Fitting a nanobody to a bacterial methyltransferase

How does a binder cover a surface where aromatic rings and leucines sit among serines, charged side chains and exposed backbone? Burying the greasy groups is usually favorable, but each polar group stripped of water needs a new partner. That is the problem posed by this site on a methyltransferase type 11 domain-containing protein from Chromobacteriaceae.

Target sequence: MLSNSVATFSLYSDLYARFRPAYPEALYQWLLPQCSEYERAWDCATGNGQTAVRLGDSFARVDATDISSAQLGQAEAHNQVYYRECPAEVTPFDDASFDLITVSQALHWFHFPSFWPEVGRVLKPGGVFAAWGYHLCRVSPEVDRAAAILTSIIEPFWSSRCQILWDGYSTAGCPLPALETPELAIECDWTLEQYLGFLNTLSASKLCKQTLGEHVLDDASGRIARAWGDGEQPRRVGMPLSLLVARRPLS

Starting nanobody: QVQLVETGGGLVQPGGSLRLSCTASGYSISDDMMNWVRQAPGKGLEWLSGITARNGIAYYVDSVKGRFTISRDNAKNTLYLQMNSLQPDDTAVYFCARSDYSMFDVNYGYWGQGTQVTVSS

A model of the two together, with the target as the first chain:
Amino acid sequence: MLSNSVATFSLYSDLYARFRPAYPEALYQWLLPQCSEYERAWDCATGNGQTAVRLGDSFARVDATDISSAQLGQAEAHNQVYYRECPAEVTPFDDASFDLITVSQALHWFHFPSFWPEVGRVLKPGGVFAAWGYHLCRVSPEVDRAAAILTSIIEPFWSSRCQILWDGYSTAGCPLPALETPELAIECDWTLEQYLGFLNTLSASKLCKQTLGEHVLDDASGRIARAWGDGEQPRRVGMPLSLLVARRPLS
Amino acid sequence: QVQLVETGGGLVQPGGSLRLSCTASGYSISDDMMNWVRQAPGKGLEWLSGITARNGIAYYVDSVKGRFTISRDNAKNTLYLQMNSLQPDDTAVYFCARSDYSMFDVNYGYWGQGTQVTVSS
Repeated sequence: MLSNSVATFSLYSDLYARFRPAYPEALYQWLLPQCSEYERAWDCATGNGQTAVRLGDSFARVDATDISSAQLGQAEAHNQVYYRECPAEVTPFDDASFDLITVSQALHWFHFPSFWPEVGRVLKPGGVFAAWGYHLCRVSPEVDRAAAILTSIIEPFWSSRCQILWDGYSTAGCPLPALETPELAIECDWTLEQYLGFLNTLSASKLCKQTLGEHVLDDASGRIARAWGDGEQPRRVGMPLSLLVARRPLS
Repeated sequence: QVQLVETGGGLVQPGGSLRLSCTASGYSISDDMMNWVRQAPGKGLEWLSGITARNGIAYYVDSVKGRFTISRDNAKNTLYLQMNSLQPDDTAVYFCARSDYSMFDVNYGYWGQGTQVTVSS
């Protein structure tokens, strides 16, 4: 690690783009009809802007925020999307500004006692809050058994806050009435290289390698490779979504 | 507001011991991996030790293994580094640091101001 003030891992942003999956179109096809207006959305903790750009196709304006200037530097441009560096819990937005607030892959990191009042302040009556994320890969029984070896090695290195995502956001304490949600999953056709690239770039994997050495996951990766078979042959990788959707009452 | 405050540094003779403390406010030290790093005069940062969030497993760089012990007290929200058999090349400013995560990013998101350890006769 370099000095604390200049030691960022911005060099990893390109790797994230190569291995980060897209959220399924079925998610947006289900979510967008839940909104009654399409004037303004807030994509909170937008990262590289994947969700914000997709919302820009449907909303007159999308405000997309993140605390990471490195993530915003990688964000995709869209004429309807306005990027800003700010925290999730304290924003410059006016009361009752948004028809939709989205949080992809990030809700479990927020300070909930500060975040939920901010959501209540800026979300319009009748507006929709949606958060989602993934953490599991499913390929086949033999690949998944081999992958479990790798995931057990990195497991101590996850933040304890990841449990909130893993439990389906049921402990996030959202004060708004929840909507019934469909079962959705990311589905990708990945080669072995893409699958291993994804696993080796998880934050727990990176921290594990920083702590124990760059090669600590190589044996486990080799076991996955053997279970996969022909590494150039794509396999269907499924990632079930944790999904929390709620609506602010009209009154 | 997250704050980390290191204490316990000072002047010690070769072979001596010190115990550093890092008290956190604004978050729980059990949420994320906590680390000790140091910066010797004219050198870059050196990671020394970390303790994992989920299982409390301690790791050390080889140069301090057997001499330094990281621990934490969740009730006091405090991280410790017990340093034994100190030598002049252990002279540095010592920092505690929280690993900060997203799914794909790892960095040290919060740092203390550091505490000076000087080992000399």

All structures and binding outcomes here come from a predictive model, and none has been measured. Residues are numbered sequentially along each chain, without an antibody scheme. Each mutant is built on, and compared with, the best design so far, called the template.

1. D31T and R54N change CDR1 and CDR2. Binder Asp31 makes backbone hydrogen bonds to target Ser159 and Ser160, while Arg54 forms a salt bridge with target Glu155 and lies against Pro156, Trp158 and Trp166. The mutant ranks lower. Thr31 keeps the backbone bonds, but Asn54 loses the salt bridge and both tryptophans, making its shorter reach the likelier cause.

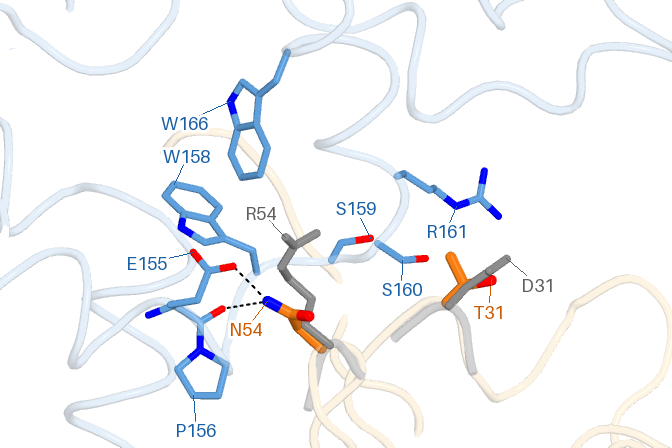
R54N and D31T near target Glu155, Trp158 and Ser160, with old side chains gray, new ones orange and target residues blue. Throughout, dashed lines are the polar contacts of just the one model drawn; a bond that most other predictions lack is treated as absent in the text.

2. Y59D replaces a CDR2 tyrosine that rests on target Phe157, Thr211 and Leu212. It is predicted to be strongly deleterious. The model cannot place this binder reliably, perhaps because a small, charged aspartate is a poor cover for a mostly nonpolar patch.

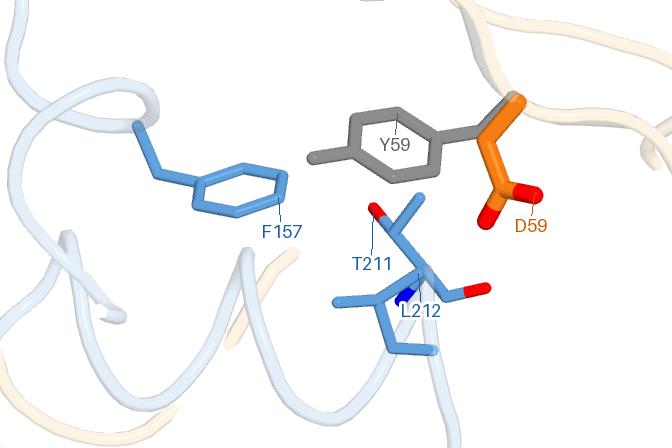
Y59D, laid onto the template's pose, beside target Phe157, Thr211 and Leu212.

3. D32T, Y59M and M103S span all three loops. Binder Asp32 hydrogen-bonds to target Ser159, Tyr59 covers the Phe157 patch, and Met103 contacts target Gln105, Tyr134, Phe198 and Leu202. The combination ranks far lower. No dependable pose emerges, and although losing Tyr59 again is suspect, the substitutions cannot be separated.

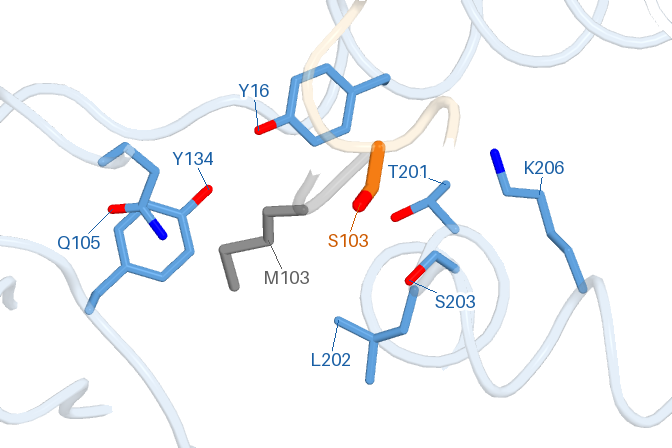
M103S among target Gln105, Tyr134, Leu202 and Ser203.

4. S102G removes a CDR3 side chain from a residue whose backbone bonds to target Ser203. The change is predicted to be neutral and is not kept. Glycine makes the same bond, suggesting that the serine hydroxyl adds little.

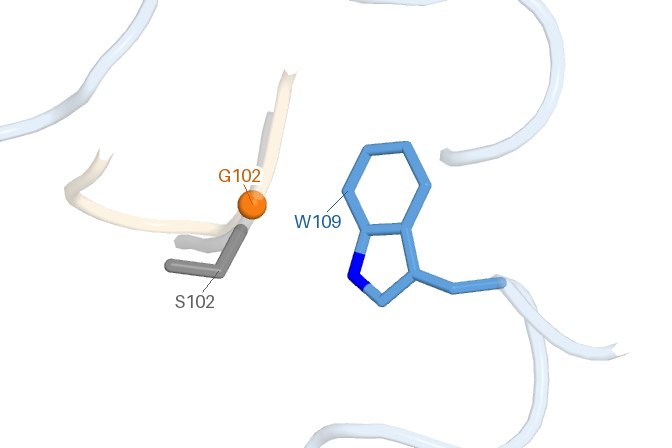
S102G beside target Trp109.

5. M103S, now alone, shortens the CDR3 methionine that nestles near target Tyr134 and pairs its backbone with Ser203. This mutant is predicted to bind better and becomes the template. The pose shifts, Ser103 has no lasting target contact, and binder Ser102 loses its hydrogen bond. These contacts do not explain the gain.

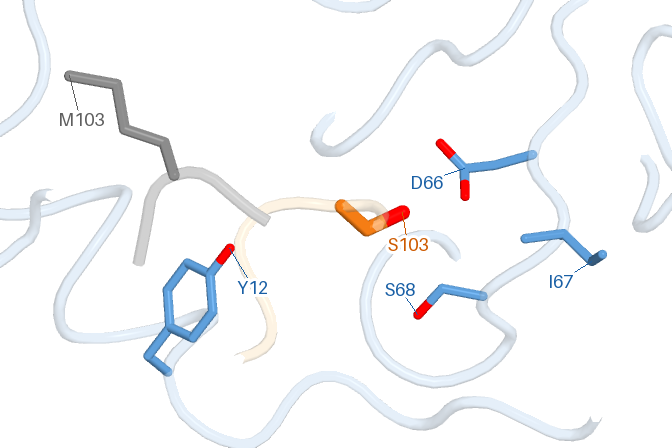
M103S, with the old binder laid onto the new pose, near target Tyr12, Asp66, Ile67 and Ser68.

6. D32N, R54S and S103M alter Asp32, bonded to target Ser159, Arg54, paired with target Glu155, and the unengaged Ser103. The result is inferior by the score. The nanobody docks differently, with Asn32 on target Ser68, Ser54 bonded to Glu85, and Met103 on Pro87 and Val90. Removing two polar anchors may undermine the original pose.

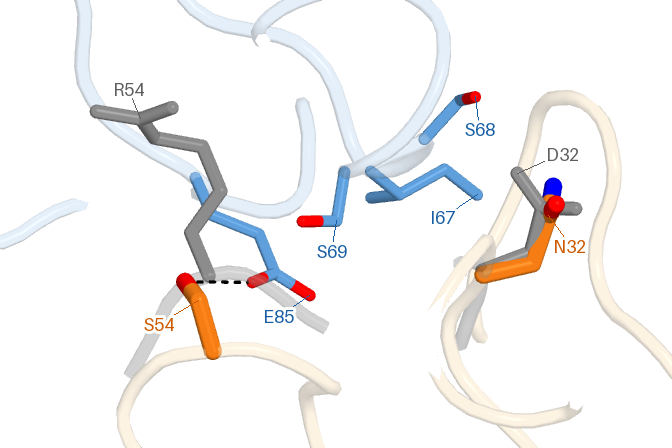
R54S and D32N, with the old binder laid onto the new pose, near target Ser68 and Glu85.

7. D32N and R54S return, now with V106P, which replaces a CDR3 valine touching target Leu207 and Gln210. Predicted binding is far worse, and the model settles on no trustworthy pose. Proline restricts the backbone and could distort CDR3, but its share of the loss is unknown.

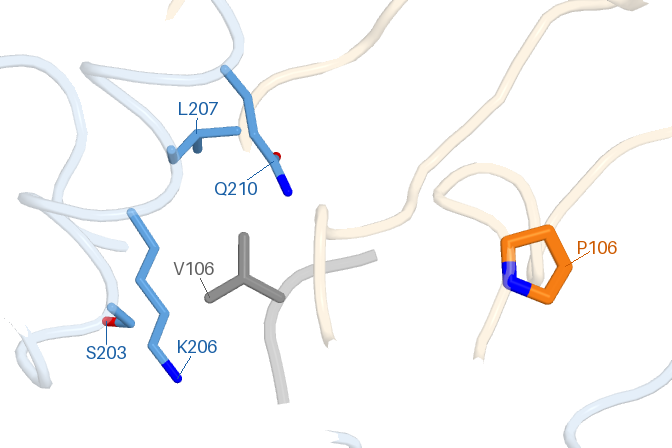
V106P, laid onto the template's pose, near target Ser203, Leu207 and Gln210.

8. R54M, N55Y and D105Y change Arg54 at target Glu155, Asn55 at target Pro156, and Asp105 at target Ser10 and Leu11. The mutant ranks about level, so the template stays. In a shifted pose, Met54 retains both target tryptophans, Tyr55 hydrogen-bonds to Glu155, and Tyr105 finds no stable partner. Methionine may mimic arginine's long hydrocarbon stem while its neighbor supplies the polar contact.

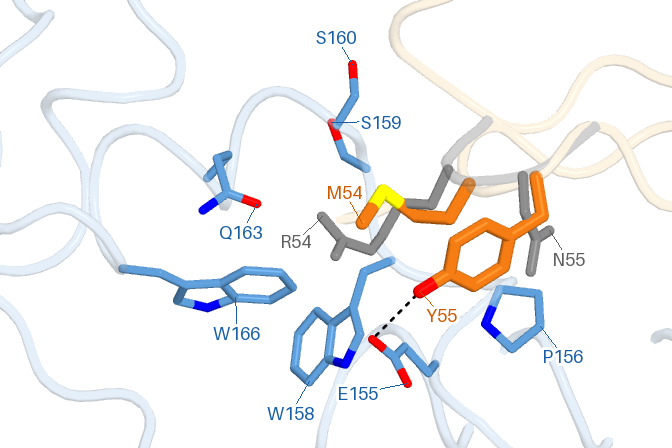
R54M and N55Y beside target Glu155, Pro156, Trp158 and Trp166.

9. N55R, S103L and N107S replace Asn55, which touches target Pro156, the free Ser103, and Asn107, which grazes target Phe9. Together they are predicted to be beneficial, and all three carry forward. As the pose shifts, Arg55 forms a salt bridge with target Glu155. Leu103 settles against target Tyr134, Trp158 and Leu202, with backbone bonds to Ser203, while Ser107 stays unengaged. Either the charge pairing or the nonpolar burial could be responsible.

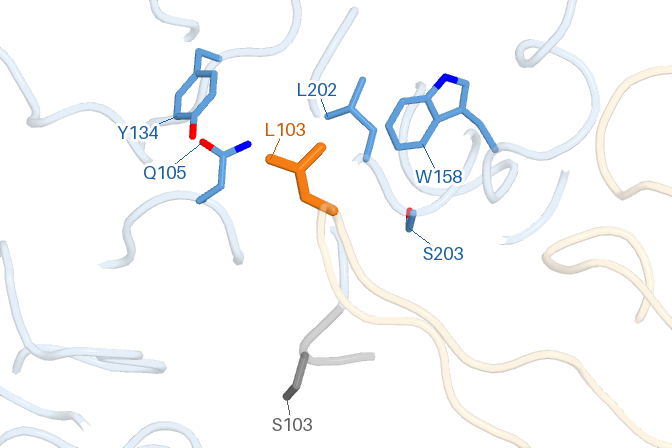
S103L, with the old binder laid onto the new pose, among target Tyr134, Trp158, Leu202 and Ser203.

10. Y59N and D105S change the tyrosine covering target Phe157, Thr211 and Leu212, and an aspartate now against target Phe9. The pair is predicted to be very harmful. Asn59 reaches only Thr211, and Ser105 merely brushes target Ser203 and Lys206. Uncovering the nonpolar patch is the probable cost.

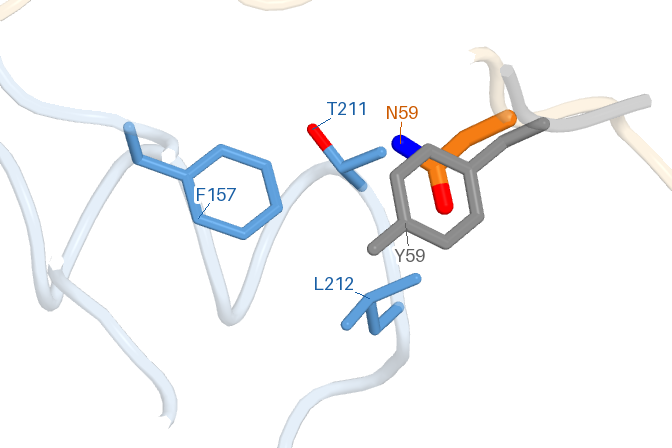
Y59N beside target Phe157, Thr211 and Leu212.

11. S102G, L103M and Y108F all fall in CDR3, where Ser102 and Leu103 bond to target Ser203 and Tyr108 skims target Leu2. The set is predicted to be harmless but no better, and is dropped. The pose moves, Gly102 loses contact, and Met103 relocates to target Tyr16 and Gln71. New contacts from binder Phe104 to target Ser13 and Gln71 may help offset the losses.

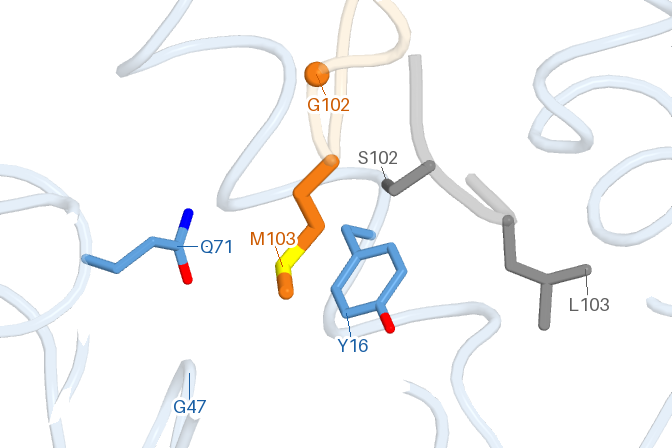
L103M and S102G, with the old binder laid onto the new pose, near target Tyr16, Gly47 and Gln71.

12. T52P and Y59G alter two CDR2 residues that both lean on target Phe157. The mutant ranks much lower. In a shifted pose, Pro52 keeps threonine's contacts with target Pro156 and Phe157, but Gly59 scarcely reaches Thr211, and binder Asp31 loses its salt bridge to target Arg161. The missing ring again seems the main problem.

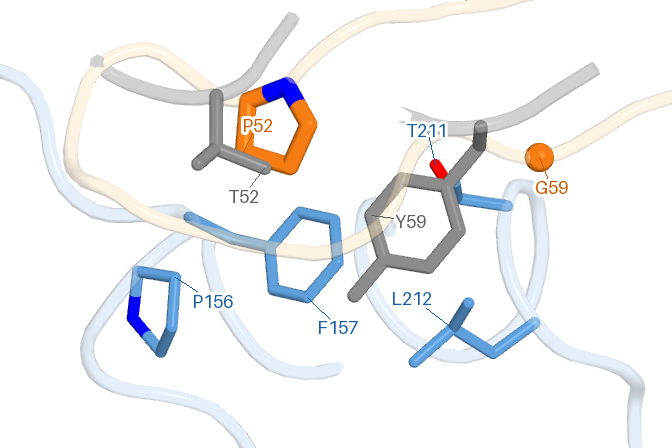
T52P and Y59G near target Pro156, Phe157, Thr211 and Leu212.

13. D31E, D32N and S102G modify binder residues that engage target Arg161, Ser159 and Ser203, respectively. This mutant is predicted to bind worse. All those contacts survive, while binder Ser30 loses a backbone bond to target Ser160 and Ala53 gains contact with Ser159. Such small differences offer no clear explanation.

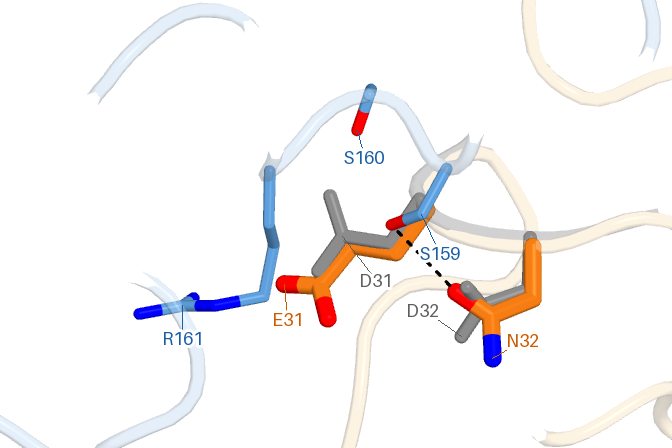
D31E and D32N beside target Ser159, Ser160 and Arg161.

14. S99M enlarges a CDR3 serine that lightly touches target Leu207. The substitution is predicted to be deleterious. Met99 contacts target Leu11 and Leu207, but the pose shifts, so the added bulk may disturb the fit elsewhere.

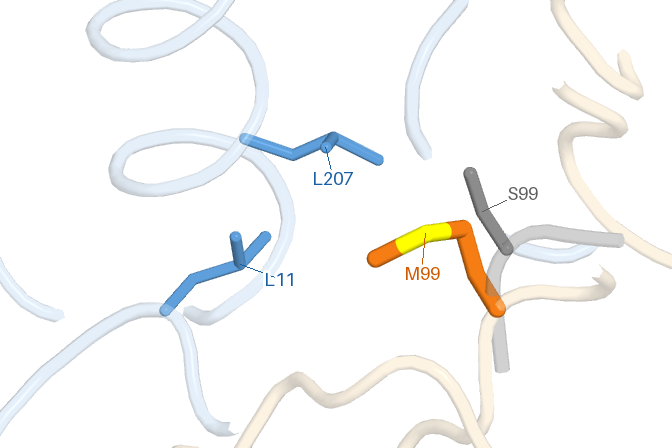
S99M with target Leu11 and Leu207.

15. R54F, V106L and Y108Q replace Arg54, bonded to target Glu155, Pro156 and Gln163, Val106 on target Ser203, and Tyr108 near target Leu2. The mutant is inferior by the score. With the pose shifted, Phe54 still meets the tryptophans but makes none of those bonds, and neither Leu106 nor Gln108 holds a contact. A rigid ring may suit position 54 less than a flexible chain, though the CDR3 losses could also matter.

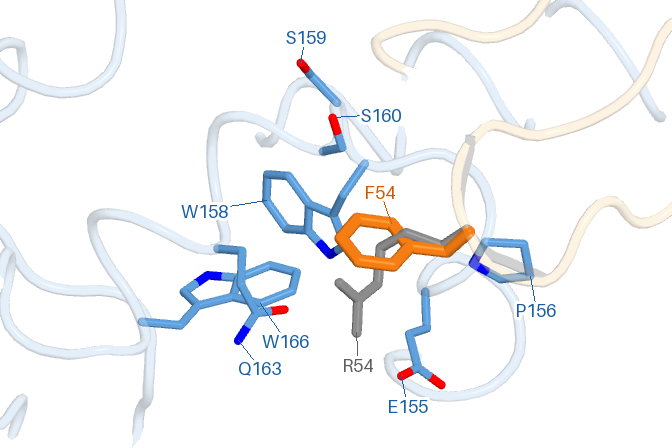
R54F among target Glu155, Trp158, Gln163 and Trp166.

16. Y101L and Y110N replace two CDR3 tyrosines. Tyr101 hydrogen-bonds to the target backbone from Phe157 to Ser159 and lies against Trp158, Ser203 and Leu207, whereas Tyr110 has no regular partner. The mutant ranks higher, and both substitutions are kept. Leu101 holds those three packing contacts without the hydrogen bonds, Asn110 stays free, and binder Ala53 now touches target Ser159. Nonpolar packing may suffice at 101, but neither substitution is tested alone.

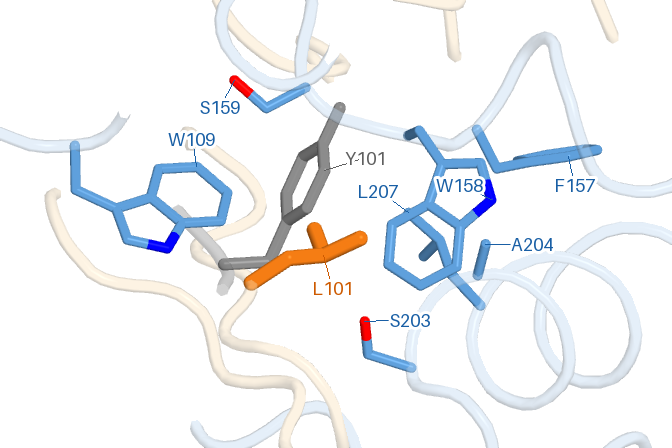
Y101L among target Trp109, Trp158, Ser203 and Leu207.

Mutant 16 is the best design overall. It carries N55R, Y101L, M103L, N107S and Y110N, ranks far higher than the start, and has a confidently predicted interface.

Final nanobody: QVQLVETGGGLVQPGGSLRLSCTASGYSISDDMMNWVRQAPGKGLEWLSGITARRGIAYYVDSVKGRFTISRDNAKNTLYLQMNSLQPDDTAVYFCARSDLSLFDVSYGNWGQGTQVTVSS

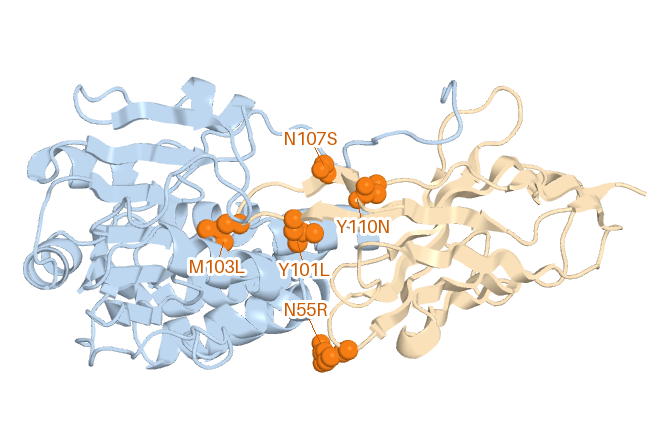
The final complex, with the target pale blue, the binder pale orange and side chains that differ from the start as orange spheres.

The predictions most consistently favor keeping binder Tyr59 over target Phe157, Thr211 and Leu212, since every mutant lacking it ranks far lower. At binder position 54 they favor a long, flexible side chain reaching target Trp158 and Trp166, with arginines at 54 and 55 pairing with target Glu155 in the best design. Binder Asp31 and Asp32 hold the target's Ser159 to Arg161 stretch, and mutants changing them rank lower, though always alongside other substitutions.

In CDR3, the favored design sets Leu101 and Leu103 against target Trp158 and nearby leucines, puts Phe104 on target Phe198, and makes backbone bonds to target Ser203. Position 103 appears tolerant, since serine there outranks the original methionine. The predictions argue against removing the ring at 59, shortening 54, or adding methionine's bulk at 99.